# A minibinder for the Ras-associating domain of human Ras association domain-containing protein 7

Target sequence: AAMELKVWVDGIQRVVCGVSEQTTCQEVVIALAQAIGQTGRFVLVQRLREKERQLLPQECPVGAQATCGQFASDVQFVLRRTGP

Starting binder, 75 residues: SKEELKEEIEQLEESLEWFDGSEFKDGILYLKKGDKYLYVRIQGKKERKKLRRNRKPYKKNFKKALKKQKKKLNQ

Folding the sequences together gives this model.
């Protein structure tokens, strides 16, 4: 079943649709980068309260969110540009 | 490092594959690669106009970046 993933991009929450448990962070990053028209390198960051974890490109954000257990609904995703 | 460069090239190539299957219509950016589909809603009128105008230059910028990184790898 298709899901939605909400991701903060420069202070604007954007929604990536068509996401599944098999959708990778790299695929989400590619979709968002094209939506904002930038070719830079980006990562997806999982934020829970004050803690952040940079997700690997091959990780699946749906699964990563689920590992937060009872706090999964408080998890936010942020698109972050990585420099050289 | 050559490993970082190879990873960057692979990401750019995958981005182009998704772009080649993409369409911007009625405020929605549709992306397709093989049997996989993703969709992003572009909500602001300014953003929609900017994306509509910038899609061709955006693809060109990705192709430029890919050429540049491949050239670096072969040196």

The site centers on a target helix running from Gln26 to Ala35. On one side lies a strand carrying Arg14 to Val19, and on the other a loop leads from Gly37 to Arg41. The binder meets this surface with two helices and a small sheet.

All structures and outcomes here are computed, with nothing measured in a laboratory. Each trial is compared with the parent, the best design so far, which stays the same unless changes are carried forward.

## The binder's sheet and its neighbors

Trial 1. Binder Ser22, in strand 1, only grazes target Gln34. What does S22E do?

Result: The change is predicted to be neutral. Glu22 finds no lasting partner on the target, which suggests that this position is peripheral.

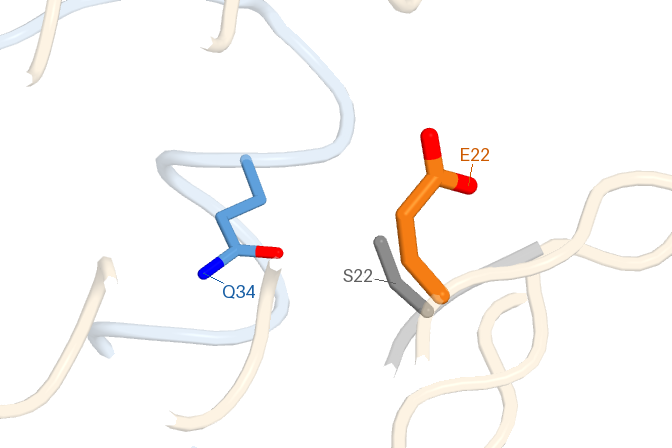
S22E beside target Gln34, with the old side chain gray, the new one orange and the target blue. Only one of the repeated predictions is pictured each time, with dashes for its possible hydrogen bonds; only those that persist from model to model count as bonds in the text.

Trial 2. Binder Leu29, in strand 2, rests against target Gln34 and Ala35. How does L29V fare?

Result: Predicted affinity decreases sharply. Val29 keeps Ala35 but loses Gln34, so leucine's extra length is probably needed to reach across the end of the target helix.

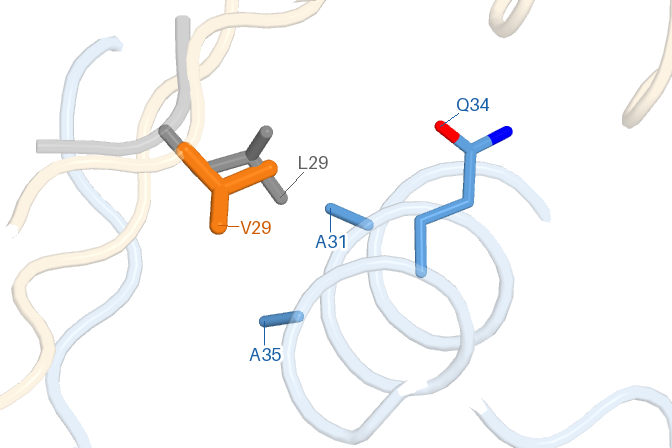
L29V with target Ala31, Gln34 and Ala35.

Trial 3. Binder Tyr37, in strand 3, brushes target Cys17 and Gly18. What follows when Y37F removes its hydroxyl?

Result: The change is predicted to be harmless. Phe37 makes the same faint contacts, so the hydroxyl appears to contribute little.

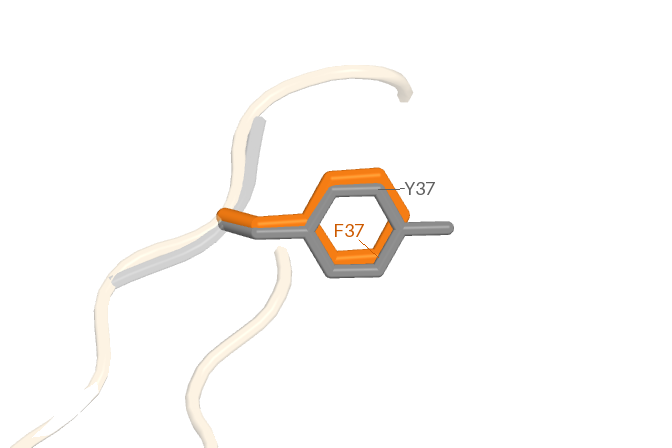
Y37F, with no target residue near enough to be drawn.

Trial 4. Binder Lys36, in strand 3, forms a salt bridge with target Glu27. What is the effect of K36H?

Result: It is computed to be unfavorable. His36 makes a hydrogen bond to Glu27 in place of the bridge. A rigid ring may fit this spot less easily than a flexible chain.

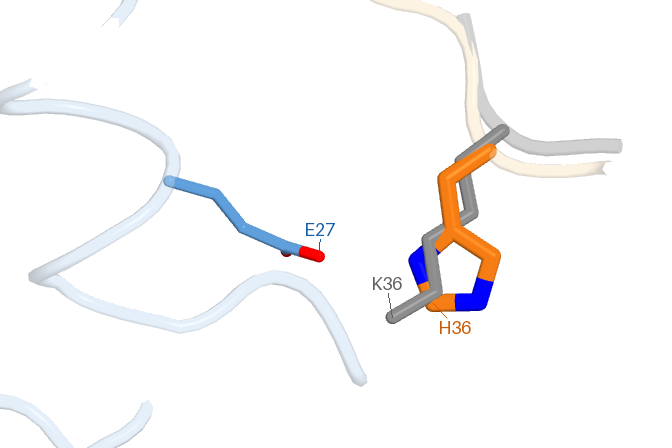
K36H with target Glu27.

Trial 5. K36Q replaces the same lysine, the partner of target Glu27, with an uncharged amide. How does it compare with the parent?

Result: Predicted affinity is about unchanged, although Gln36 hardly reaches Glu27. The salt bridge therefore seems dispensable, and lost charge alone is unlikely to explain the histidine result.

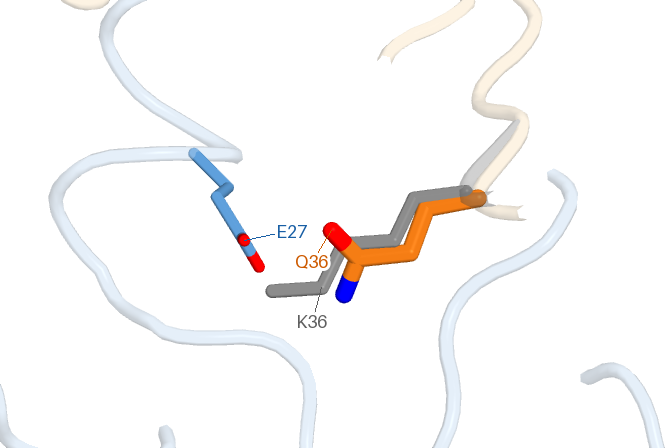
K36Q with target Glu27.

Trial 6. Binder Tyr39, in strand 3, pairs its backbone with target Cys17 and lies against Cys17 and Gly18. In binder helix 2, Leu51 skims target Gln34 and Ala35, while Phe62 contacts target Thr39. What do Y39V, L51K and F62R do together?

Result: The set is predicted to be strongly deleterious. Val39 keeps only the backbone bond, Lys51 has no stable contact, and Arg62 lies against target Ile30. Putting charges at two hydrophobic positions may be costly, but no single change can be blamed.

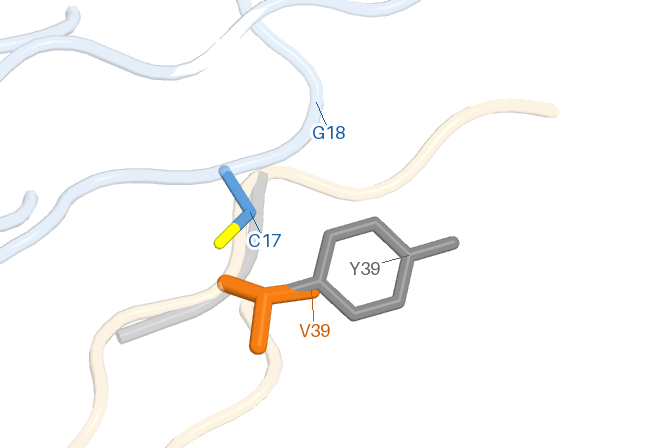
Y39V with target Cys17 and Gly18.

Trial 7. Binder Leu38, in strand 3, touches target Val19 and Glu27, and Tyr39 lies along target Cys17 and Gly18. Binder Tyr58, in helix 2, covers target Gln34 and Gly37 to Thr39, hydrogen bonding to the Gln38 backbone. What comes of L38Q, Y39V and Y58T?

Result: Predicted affinity decreases greatly. Val39 holds on to Cys17, but the binder's new Gln38 makes only glancing contacts and Thr58 has no steady partner. Lost packing at positions 38 and 58 is a plausible cause, though the effects are not separated.

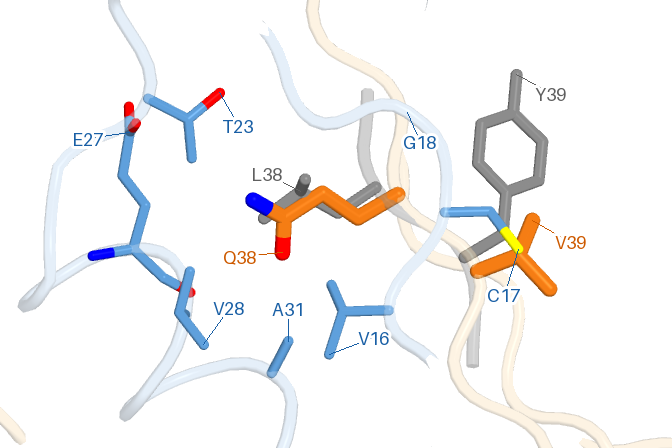
L38Q and Y39V with target residues including Val16, Cys17, Gly18, Glu27 and Ala31.

## Helix 1 and the flanks of the site

Trial 8. Binder Glu14, in helix 1, hydrogen bonds to target Gln26, leans on Ile30 and sits near the like charge of Glu27. How does E14H turn out?

Result: The change is predicted to be harmful. His14 touches Gln26 but loses the hydrogen bond and the Ile30 contact. These apparently matter more than any relief from charge repulsion.

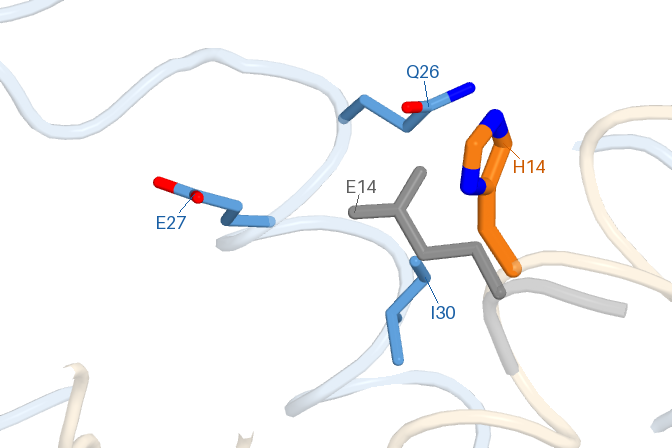
E14H with target Gln26, Glu27 and Ile30.

Trial 9. Binder Tyr37 lightly touches target Cys17 and Gly18, while binder Gln43, in a loop, and Arg55, in helix 2, have no regular target partner. What happens with Y37E, Q43E and R55M?

Result: The combination is computed to be slightly unfavorable. Glu37 grazes Gly18, and the other two remain unengaged. Elsewhere, salt bridges from binder Glu47 to target Arg14 and binder Glu8 to target Arg41 disappear as other contacts form, leaving the cause unclear.

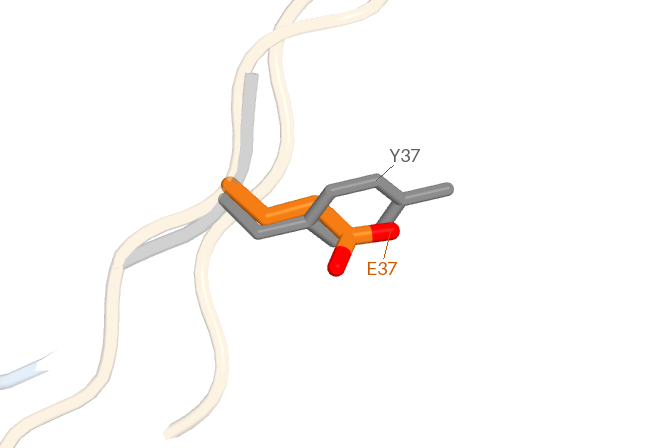
Y37E, with no target residue close enough to appear.

Trial 10. Binder Gln11, in helix 1, just reaches target Gln26 and Val29. What does Q11F do?

Result: Predicted affinity increases, and Q11F is carried forward. Phe11 settles against target Ile30 and Arg41. Its ring probably covers nonpolar surface that the polar glutamine leaves largely unused.

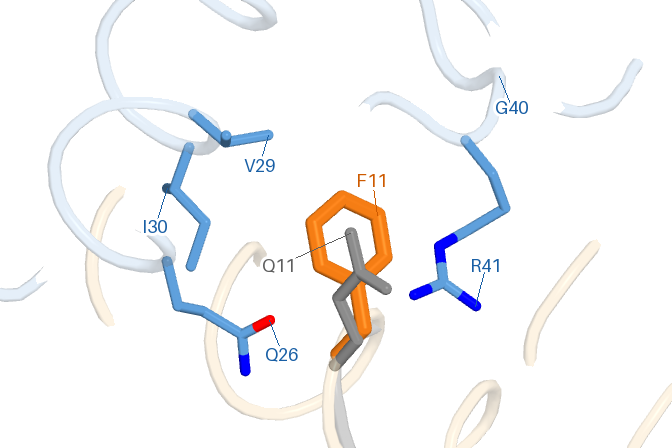
Q11F with target Gln26, Val29, Ile30, Gly40 and Arg41.

Trial 11. In the new parent, Tyr39 contacts and pairs with target Cys17, Leu51 skims target Gln34 and Ala35, and Phe62 rests on target Thr39. How do Y39I, L51M and F62H fare?

Result: Together they are predicted to be very harmful. Ile39 retains the backbone bond, Met51 brushes target Ile12, and His62 keeps Thr39 while bonding to the target Gln38 backbone. Binder Phe19 and Leu31 both lose target Gln34, hinting at disturbed central packing without showing which change is responsible.

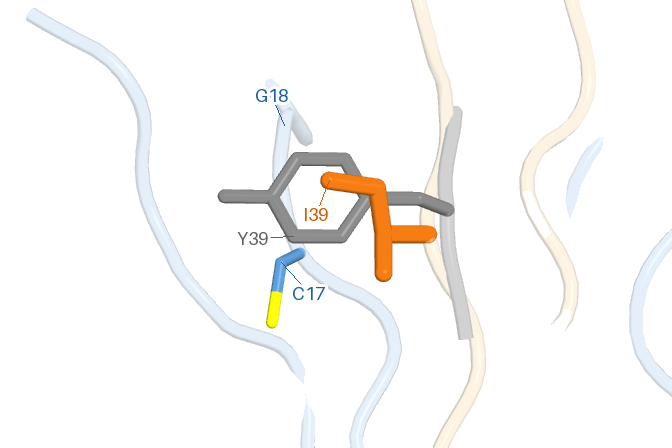
Y39I with target Cys17 and Gly18.

Trial 12. Binder Trp18, in helix 1, lies across target Glu27 and Ile30. What follows when W18R puts a positive charge there?

Result: The change is predicted to be deleterious. Arg18 touches both residues and adds a salt bridge to Glu27, but binder Glu14 loses its hydrogen bond to target Gln26. An exposed ion pair may be a poor substitute for a broad aromatic face.

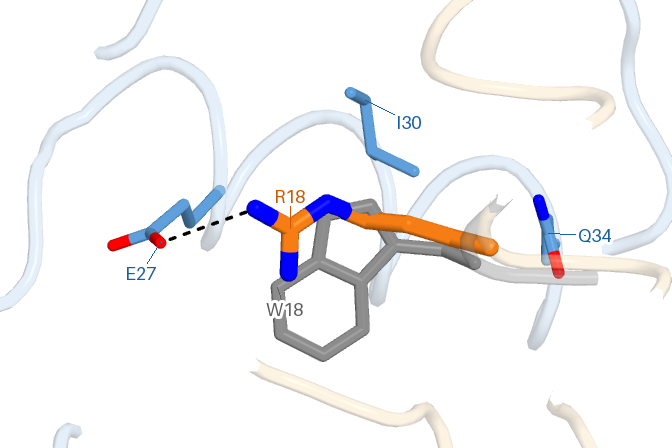
W18R with target Glu27, Ile30 and Gln34.

## Strand 3 and the two binder helices

Trial 13. Binder Tyr39 meets target Cys17 through both packing and a backbone hydrogen bond. What does Y39L do alone?

Result: It is predicted to be neutral. Leu39 gives up the packing and keeps the bond, suggesting that the strand pairing needs no aromatic ring.

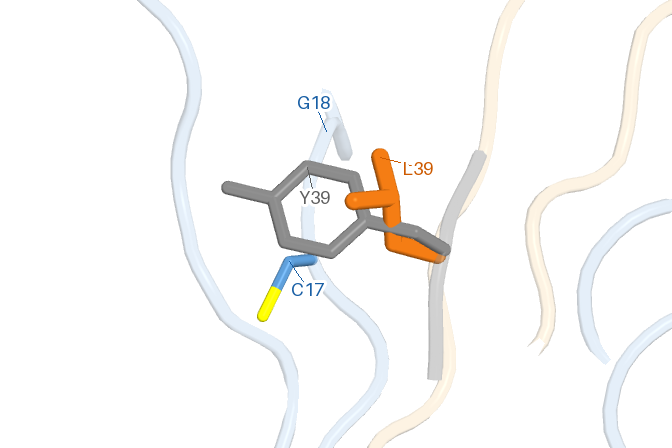
Y39L with target Cys17 and Gly18.

Trial 14. Binder Val40, in strand 3, sits among target Val16, Ala31 and Ala35. What is the effect of V40Y?

Result: Predicted affinity decreases. Tyr40 keeps Ala35, reaches target Leu32 and hydrogen bonds to target Arg14, but leaves Val16 and Ala31. The hollow between the target's strand and helix likely suits a compact nonpolar group better.

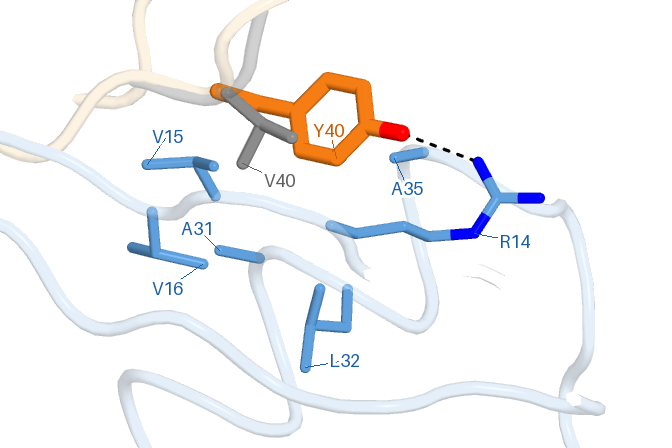
V40Y with target Arg14, Val15, Val16, Ala31, Leu32 and Ala35.

Trial 15. Binder Glu8, in helix 1, lies against target Arg41 and forms a salt bridge with it. How does E8I compare?

Result: The swap is predicted to be harmless, and the parent stays. Ile8 still contacts Arg41, so nonpolar packing seems to serve about as well as the charge pair.

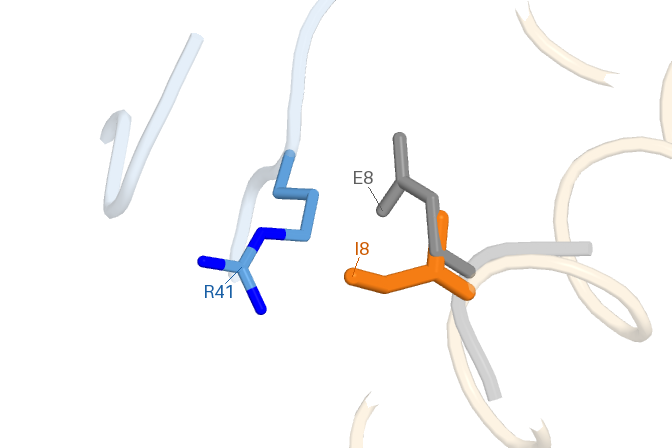
E8I with target Arg41.

Trial 16. Binder Phe24, in strand 1, and Gln69, in helix 2, make no lasting target contact, while Tyr39 touches and pairs with target Cys17. What comes of F24L, Y39S and Q69R?

Result: The set is computed to be favorable, and all three changes are carried forward. Ser39 keeps just the backbone bond, and Leu24 and Arg69 stay off the target. Binder Tyr58 regains the hydrogen bond to the target Gln38 backbone seen in the starting design. These contacts do not clearly explain the gain or assign it to one change.

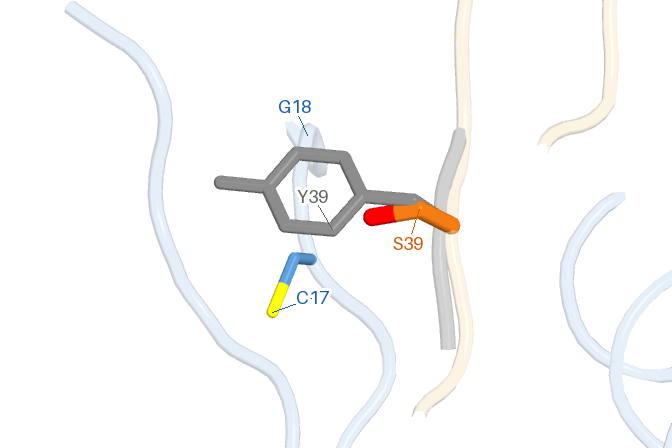
Y39S with target Cys17 and Gly18.

Trial 17. In this parent, Trp18 covers target Glu27 and Ile30, Leu38 meets target Gly18, Val19 and Glu27, and Leu51 touches target Ala35. What happens with W18I, L38I and L51I?

Result: The trio is computed to be highly unfavorable. Ile18 retains only Ile30, Ile38 now meets target Val16, Glu27 and Ala31, and Ile51 stays on Ala35. Less surface at position 18 and a different shape at 38 may both contribute, though neither is isolated.

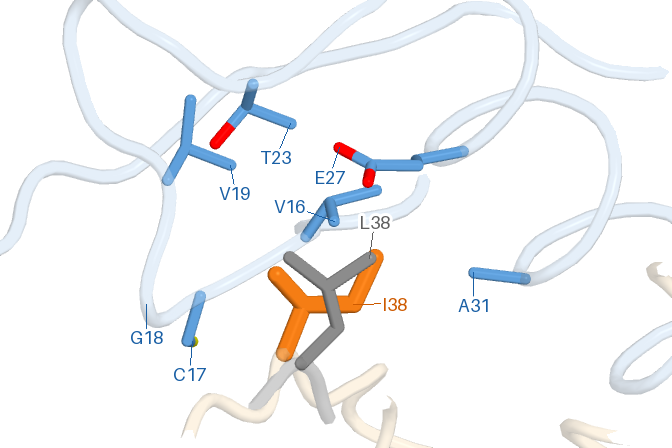
L38I with target Val16 to Val19, Thr23, Glu27 and Ala31.

Trial 18. Binder Ser15, in helix 1, touches target Ile30 and has a backbone hydrogen bond with Gln34. Binder Leu38 contacts target Gly18, Val19 and Glu27, and Ser39 pairs with target Cys17. How do S15M, L38I and S39Y fare?

Result: Predicted affinity decreases. Met15 adds packing against Gln34 and Tyr39 against Cys17, while Ile38 keeps only Glu27. Isoleucine again misses Gly18 and Val19, a possible cause, but the other changes could also be responsible.

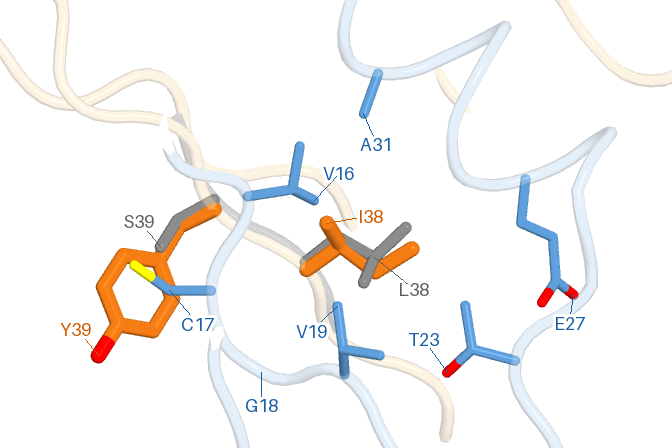
L38I and S39Y with target Val16 to Val19, Thr23, Glu27 and Ala31.

Trial 19. Binder Phe62, in helix 2, rests on Thr39 in the target loop. What does F62L do?

Result: The change is predicted to be slightly beneficial and is carried forward. Leu62 touches the same threonine, so the contacts leave the small gain unexplained. A smaller nonpolar group may simply fit more easily.

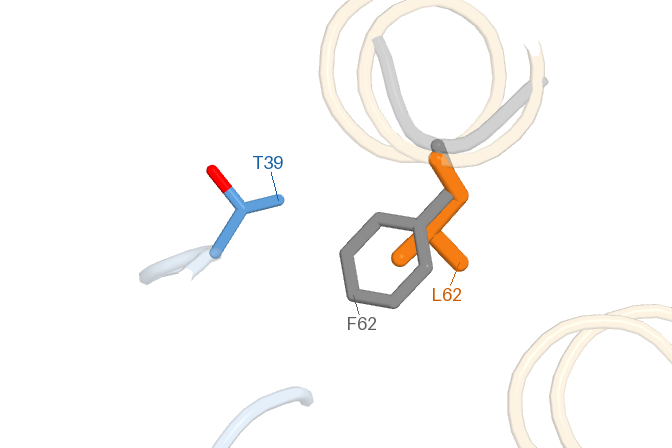
F62L with target Thr39.

## The whole interface

The best design comes from trial 19 and carries Q11F, F24L, Y39S, F62L and Q69R. It is computed to be far more favorable than the starting binder, and its interface is predicted with confidence.

Its sequence: SKEELKEEIEFLEESLEWFDGSELKDGILYLKKGDKYLSVRIQGKKERKKLRRNRKPYKKNLKKALKKRKKKLNQ

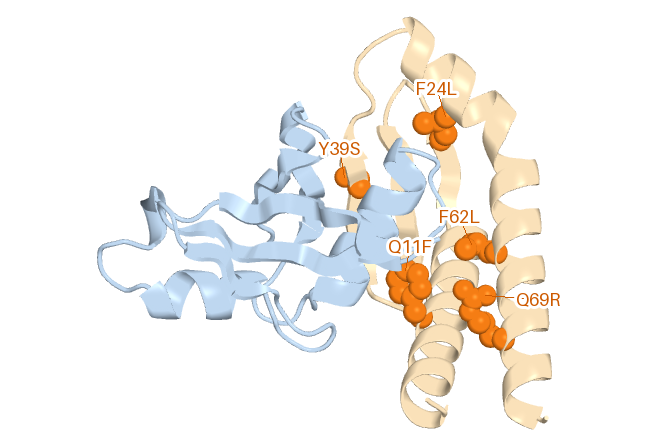
The whole final complex, with the target pale blue, the binder pale orange and the side chains that differ from the start as orange spheres.

The predictions favor close nonpolar coverage of the target helix. On binder helix 1, that means aromatic Phe11 and Trp18 around target Ile30, with Glu14 bonding to target Gln26. In the binder's sheet, they favor the reach of Leu29 toward target Gln34 and Ala35, and a compact Val40 between the target's helix and strand. Binder Leu38, Leu51 and Tyr58 look worth keeping, although they change only in groups. Binder Phe19, Leu31 and Ile42 also line the target helix but are untested.

At the flanks, binder position 39 keeps its backbone bond to target Cys17 with every side chain tried. Tyrosine, leucine and serine are all accommodated, while valine and isoleucine appear only in sets computed to be unfavorable. At binder position 62, the predictions slightly prefer leucine to phenylalanine against target Thr39. The salt bridges from binder Glu8 and Lys36 each appear replaceable.

On the binder, the predictions argue against shortening Leu29, putting a bulky ring at position 40, placing histidine at 14 or 36, and trading Trp18 for a charge pair. Overall, they favor well-fitted nonpolar side chains over added polar contacts at this site.